# Reshaping a nanobody against RelB

Our target was the bacterial addiction module antitoxin RelB: MTYRLLYHPLVAEDIENLPENIKDRLQGAIEKRLAPDPVRAGRPLKQSLAGHRKMRVGDYRVIYRVLGDAIMVLKIGHRKDVYTKVKQRLISKPV

The starting nanobody, numbered sequentially along its chain: QVQLQESGGGLVQPGGSLRLSCAASGTTFRYSIRGWYRQAPGKERELVASIMKTFVINYAESVEGRFTISRDNVKNTLYLQMNSLKPEDTAMYYCRDKKSDSWGQGTQVTVSS

Folding the sequences together gives this model.
Amino acid sequence: MTYRLLYHPLVAEDIENLPENIKDRLQGAIEKRLAPDPVRAGRPLKQSLAGHRKMRVGDYRVIYRVLGDAIMVLKIGHRKDVYTKVKQRLISKPV
Amino acid sequence: QVQLQESGGGLVQPGGSLRLSCAASGTTFRYSIRGWYRQAPGKERELVASIMKTFVINYAESVEGRFTISRDNVKNTLYLQMNSLKPEDTAMYYCRDKKSDSWGQGTQVTVSS
């Protein structure tokens, strides 16, 4: 069973300027790992990000939540700053 | 540089369907964001739907569930399937390739009883 993928409007811009091989790895991870099994693909987040999960793809993180039969991808970014930036995104453009 | 040509617009009754096509030629980029925009008379151009390659897809709230964007990498063609059309969907529809900042010349969609 494969979950329906939804993307925050800013996710395309999160990855737009990354190298093409990194975009390929991110797409492959999302379609082949995340969509089929979002619980196993990543780990839950805590505190202010409770209810969200992260999937690791090299130095990058895919921040998402599961909503019924869909997965909402909220942000893709480098491990150094993705958590701070997704908090900012959720405050200014709550979904 | 990318050249874009839209087609598939027309006159349709409310509740009807249309499929827009945007053929791309020239130098194209696999991960460039492509999108459909529309502009009604007296209004600003607005994003309707965007797609990066075939996986990161976004829609304007007003068309969610009714419109479907897709991209055929073999034909280098971007599509917009428009279902359950409403009079407020009446506009000139434009295809855009973000990386090259290229636009097509537009195709008119008119939804009228």
């Amino acid at each position: 069973m494969t979950y329906r993928l939804l993307y925050h409007p800013l996710v395309a811009e999160d990855i737009e300027n990354l190298p093409e091989n990194i975009k390929d790895r991110l797409q492959g991870a999302i379609e082949k790992r995340l969509a089929p099994d979002p619980v196993r693909a990543g780990r839950p987040l805590k505190q202010s990000l409770a209810g969200h999960r992260k999937m690791r793809v090299g130095d990058y993180r895919v921040i998402y939540r599961v909503l019924g039969d869909a997965i909402m991808v909220l942000k893709i970014g480098h491990r150094k700053d993705v958590y701070t930036k997704v908090k900012q995104r959720l405050i200014s453009k709550p979904v | 540089q990318v050249q874009l040509q839209e087609s598939g617009g027309g006159l349709v009754q409310p509740g009807g369907s249309l499929r827009l096509s945007c053929a791309a030629s020239g130098t194209t980029f696999r991960y460039s964001i492509r999108g459909w925009y529309r502009q009604a008379p007296g209004k600003e151009r607005e994003l309707v739907a965007s797609i990066m390659k075939t996986f990161v897809i976004n829609y304007a709230e007003s068309v969610e569930g009714r419109f479907t964007i897709s991209r055929d990498n073999v034909k280098n063609t971007l599509y917009l399937q428009m279902n359950s059309l409403k009079p407020e969907d009446t506009a000139m529809y434009y295809c855009r390739d973000k990386k090259s900042d290229s636009w097509g010349q537009g195709t008119q969609v008119t939804v009228s009883s």

Every structure and every change in binding here came from computation, not measurement.

## 1. Y31K

We began in the binder's CDR1, where Y31 became lysine. The starting design had no reliable pose, so the tyrosine had no known partners. The predicted verdict on binding: worsened. The variant could not be placed reliably either, leaving no contacts to explain the loss.

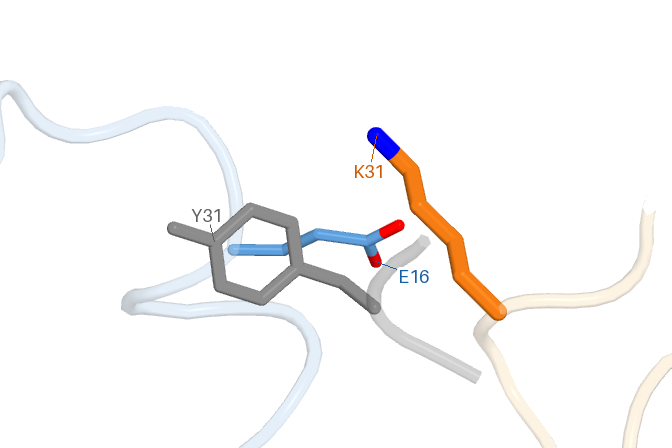
Y31K near target E16, with the old binder laid onto the new pose, the old side chain gray, the new one orange and target residues blue. Throughout, dashed lines are the polar contacts of just the one model drawn; only those that persist from model to model count as bonds in the text.

## 2. N58D

Over in CDR2, N58, also without assignable contacts, became aspartate. Taken alone, this variant was predicted to bind less tightly than the working design, still the starting sequence. Its pose remained uncertain. Aspartate adds a negative charge and lacks asparagine's hydrogen bond donor, and either difference may have mattered.

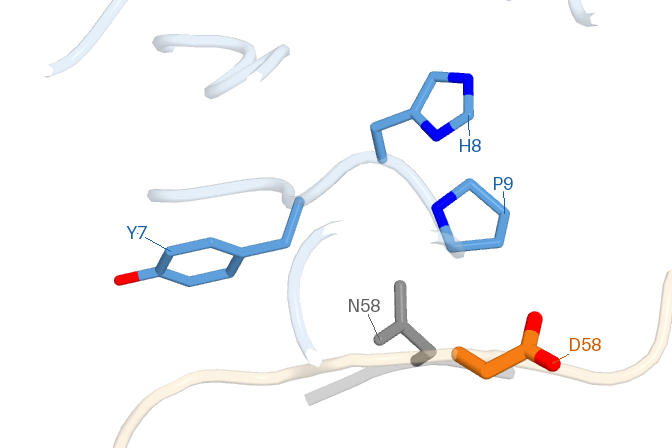
N58D with target Y7, H8 and P9.

## 3. F55T

Here the CDR2 residue F55, whose partners were unknown, became threonine. Predicted engagement of the target waned. No dependable pose emerged, though a small polar side chain would offer much less surface to bury than a phenyl ring.

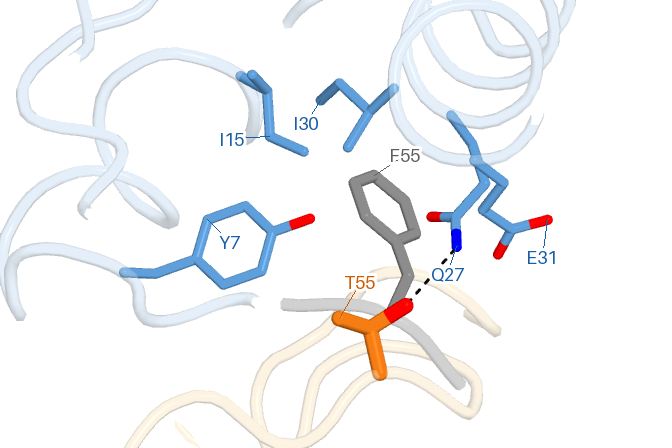
F55T with target Y7, I15, Q27, I30 and E31.

## 4. M52I

In the same loop, isoleucine replaced M52, which had no established contacts. According to the prediction, M52I made the binder worse at holding the target. The pose stayed unresolved. Both residues are hydrophobic, so perhaps isoleucine's branch next to the backbone was the difficulty.

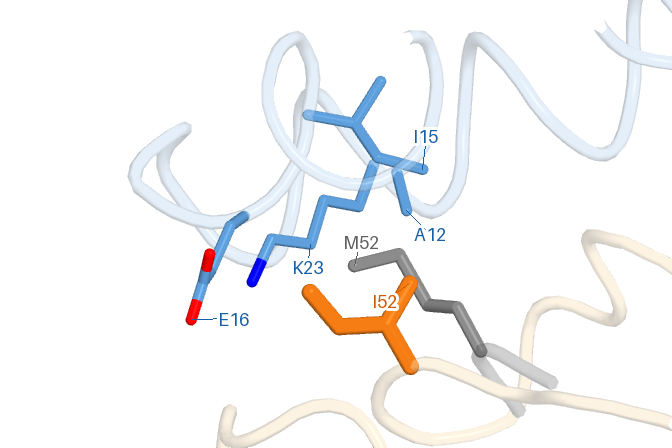
M52I with target A12, I15, E16 and K23.

## 5. I57L

Now consider I57 in CDR2, likewise without known partners, changed to its isomer leucine. The computed verdict on binding: worsened. With neither design convincingly docked, we cannot trace that to any contact.

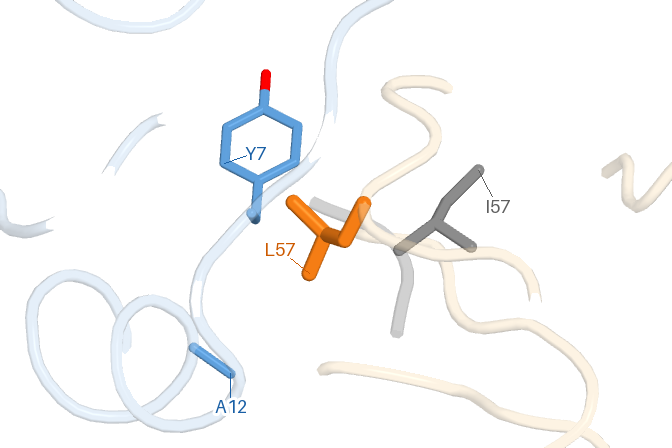
I57L with target Y7 and A12.

## 6. F55H

We returned to the binder's F55, its contacts still undefined, with histidine. On its own, F55H was expected to bind less tightly than the working design. Again there was no trustworthy pose. Histidine is aromatic but smaller and more polar, so having a ring was apparently not enough.

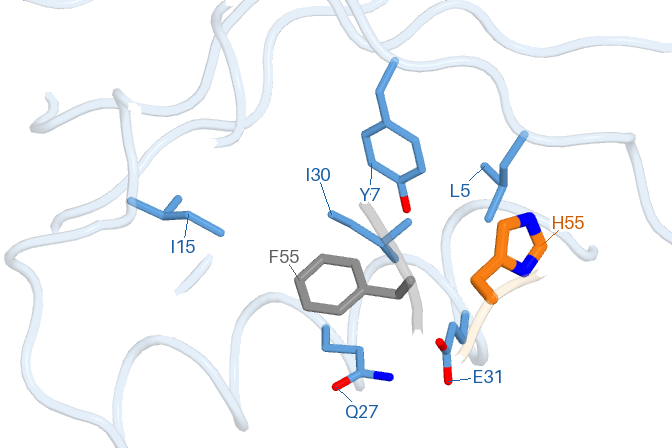
F55H with target L5, Y7, I15, Q27, I30 and E31.

## 7. I33T

Back in CDR1, I33, with no identifiable partners, became threonine. Modelled engagement of the target weakened, and the placement remained doubtful. Threonine keeps the branching but is smaller and carries a hydroxyl, which tentatively suggests a preference for nonpolar bulk.

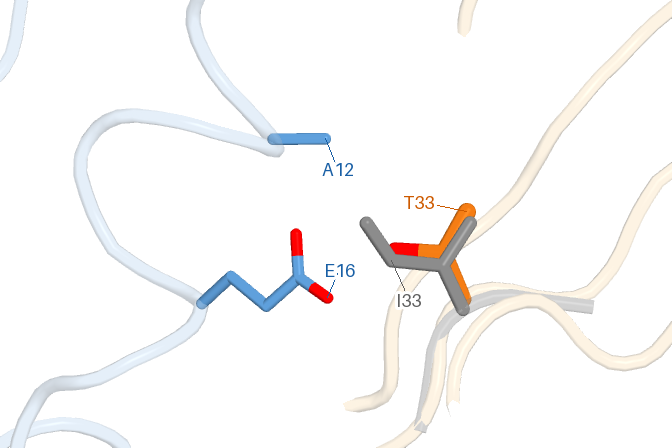
I33T with target A12 and E16.

## 8. V56N

This variant put asparagine in place of V56, a CDR2 residue with no contacts we could assign. The prediction was that V56N made the binder worse at holding the target. It gave no credible pose, so the cost of burying a polar amide is only a possible explanation.

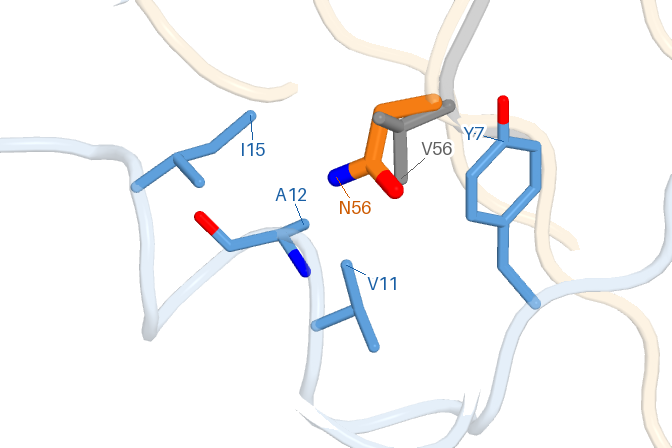
V56N with target Y7, V11, A12 and I15.

## 9. M52L

We came back to the binder's M52, still without defined partners, this time with leucine. The predicted verdict on binding: improved. Now there was a confident pose, with L52 resting against target A12, I15 and E16.

Why leucine? It is less flexible than methionine and branches farther from the backbone than isoleucine. That shape plausibly suited a patch formed by alanine, isoleucine and the nonpolar stem of a glutamate. The M52L variant became the working design.

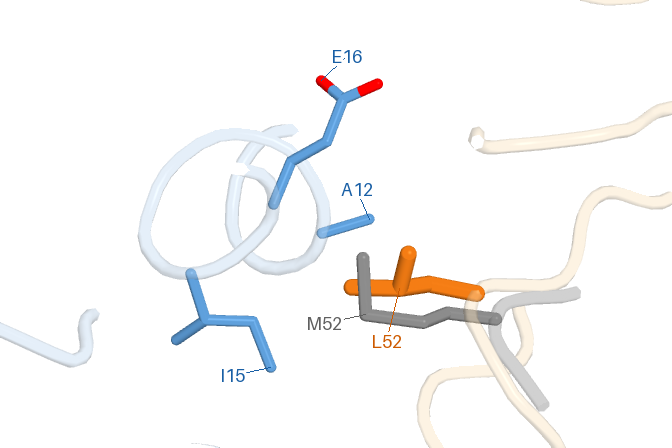
M52L with target A12, I15 and E16.

## 10. I57L

I57L came up again, now in the M52L background, where I57 only grazed target Y7. This variant was predicted to bind far less tightly than the working design, and the confident pose disappeared. So faint a contact hardly explains that. Since leucine fared worse in both backgrounds, isoleucine may have helped shape CDR2.

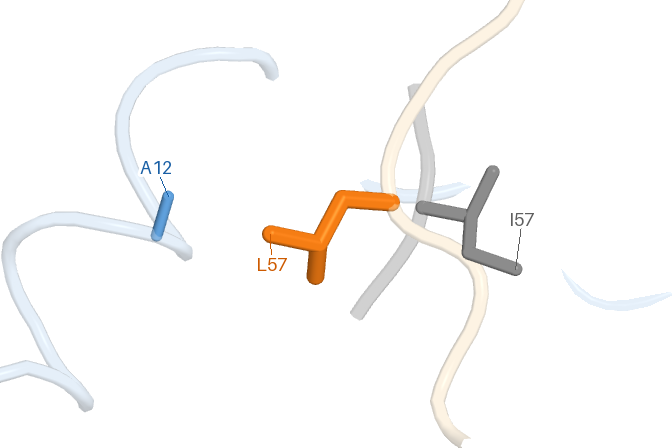
I57L with target A12.

## 11. L52G

Next, L52 became glycine, removing the side chain that lay against target A12, I15 and E16. Predicted engagement fell sharply, and the binder could no longer be placed with confidence. Glycine presumably left that patch uncovered and may also have loosened the loop.

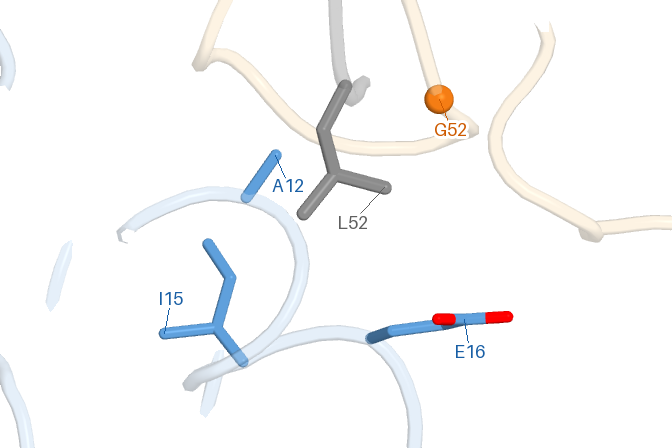
L52G with target A12, I15 and E16.

## 12. F55L

The binder's F55, which now packed against target Q27, was changed to leucine. According to the prediction, F55L made the binder much worse at holding the target. No reliable pose remained. Threonine, histidine and leucine had all fallen short, suggesting that this site favored a broad, flat, nonpolar ring.

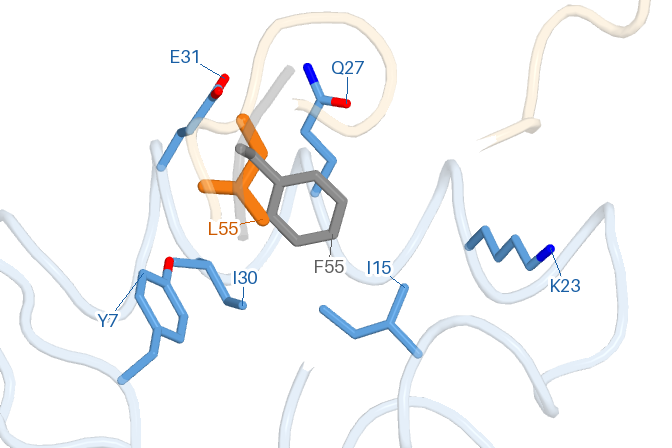
F55L with target Y7, I15, K23, Q27, I30 and E31.

## 13. N58G

Here glycine replaced N58, which made a hydrogen bond to the backbone of target Y7. The computed verdict on binding: greatly worsened. The pose became uncertain. Y7 lies in a strand, and a strand's exposed backbone can be a good partner for an amide. Glycine has no side-chain amide and aspartate cannot donate as one does, which could account for both results.

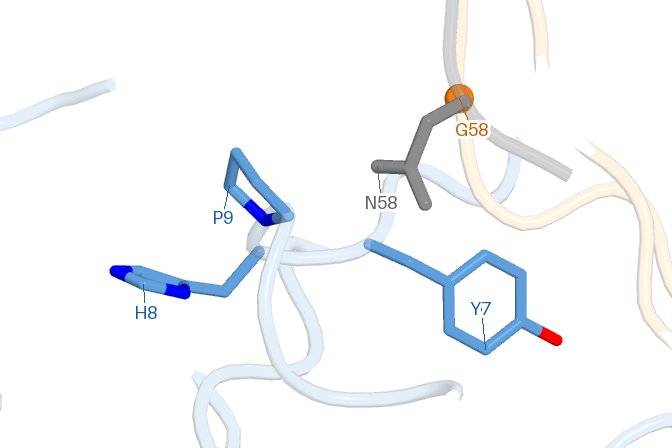
N58G with target Y7, H8 and P9, the variant laid onto the earlier design's pose.

## 14. L52F

This time L52, packed against target A12, I15 and E16, became phenylalanine. Taken alone, L52F was expected to bind far less tightly than the working design. It had no dependable pose, perhaps because the ring was too bulky. With methionine, isoleucine and glycine also behind leucine, both size and shape seemed to count.

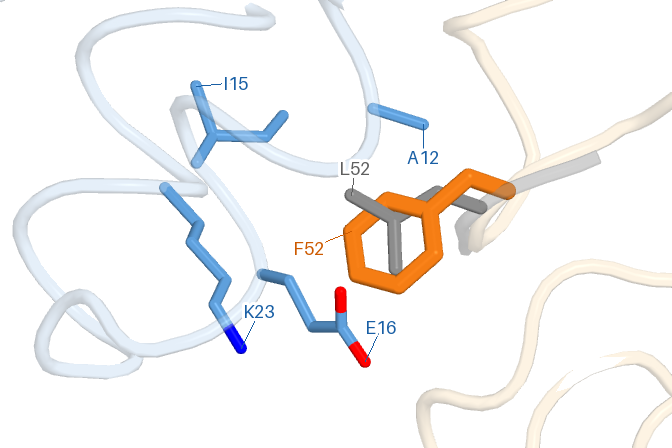
L52F with target A12, I15, E16 and K23.

## 15. R34M

In CDR1, methionine replaced R34, which had no persistent contact with the target. Predicted engagement intensified greatly. Yet M34 made no lasting contact either, so the interface does not explain the gain. An uncharged, hydrophobic side chain may have packed better within the nanobody and steadied its loops. The working design now carried R34M/M52L.

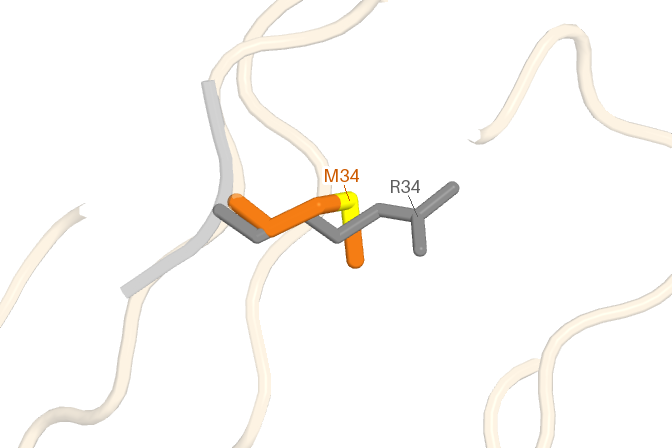
R34M, with no target residue close enough to be drawn.

## 16. T54P

Back in CDR2, T54, hydrogen bonded to target Q27, became proline. In the prediction, T54P made the binder much worse at holding the target, and no convincing pose survived. Proline has neither a hydroxyl nor a backbone NH, and it restricts the backbone. The lost bond, a distorted loop or both could have been responsible.

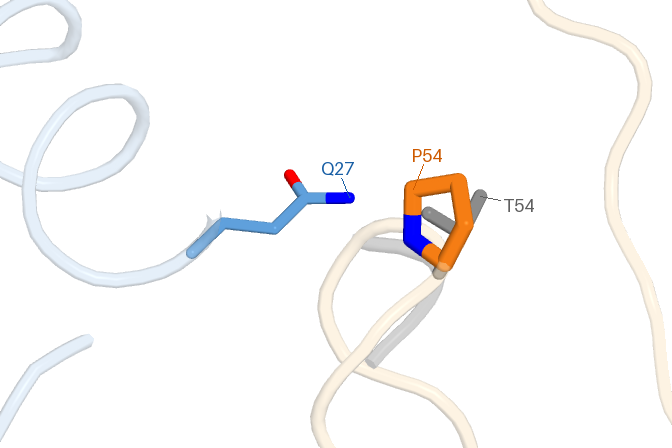
T54P with target Q27.

## 17. K53G

Glycine replaced K53, a CDR2 residue that formed salt bridges with target E20 and D24 and leaned on target K23. The predicted verdict on binding: improved.

G53 made no stable contact, but look at CDR1. The binder's R30 took over the salt bridges to E20 and D24, and its Y31 gained packing against K23. Elsewhere, the binder's K98 lost its packing on target E13. Removing the lysine probably made room for CDR1, and glycine may also have eased the CDR2 turn. This mutation was carried forward.

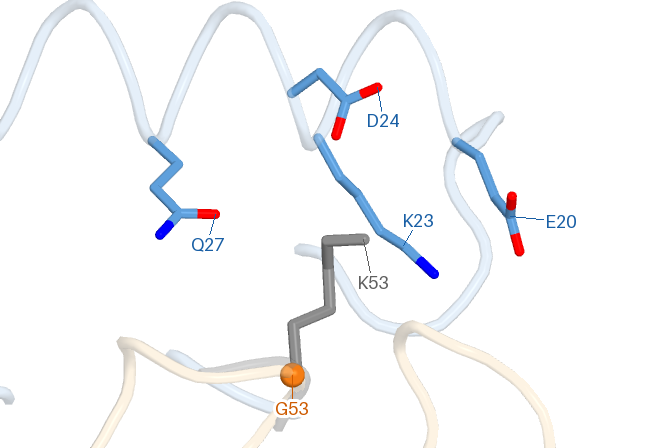
K53G with target E20, K23, D24 and Q27.

## What the predictions favor against RelB

The best design overall was R34M/M52L/K53G, with a confident modelled interface and much better predicted binding than the start: QVQLQESGGGLVQPGGSLRLSCAASGTTFRYSIMGWYRQAPGKERELVASILGTFVINYAESVEGRFTISRDNVKNTLYLQMNSLKPEDTAMYYCRDKKSDSWGQGTQVTVSS

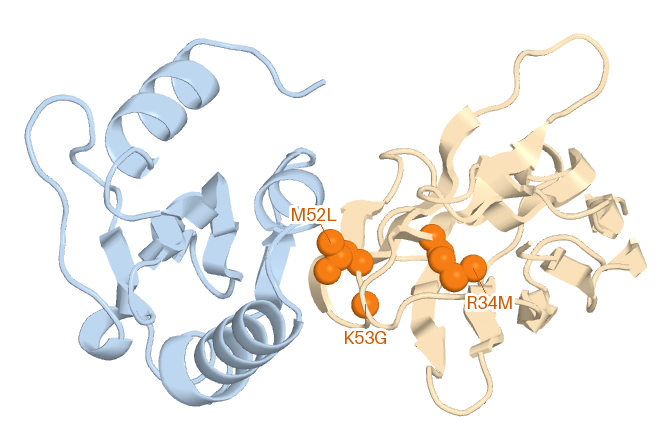
The whole final complex, with the target pale blue, the binder pale orange and side chains that differ from the start as orange spheres.

So what did this target want? The predictions favored closely fitted nonpolar side chains on its largely helical surface. The binder's L52 covered target A12, I15 and E16, and I33 joined it on A12 and E16. Its V56 lay against target Y7, V11 and A12, while the ring of F55 met I15 and Q27.

Around that patch, the models favored hydrogen bonding and positive charge. The binder's N58 bonded to the backbone of target Y7, and T54 to Q27. Its Y31 packed on target E20, K23 and D24 and hydrogen bonded to D24 and Q27. R30 paired with the acidic E20 and D24, and K98 in CDR3 formed salt bridges with E13 and E16, although neither basic residue was varied.

With little or no contact of their own, methionine at binder position 34, glycine at 53 and isoleucine at 57 were also preferred, possibly for how they arranged the loops.

The predictions argued against departing from leucine at 52, phenylalanine at 55 or asparagine at 58, and against proline at 54 or leucine at 57. More tentatively, since those comparisons lacked reliable poses, they disfavored lysine at 31 and polar replacements at 33 and 56.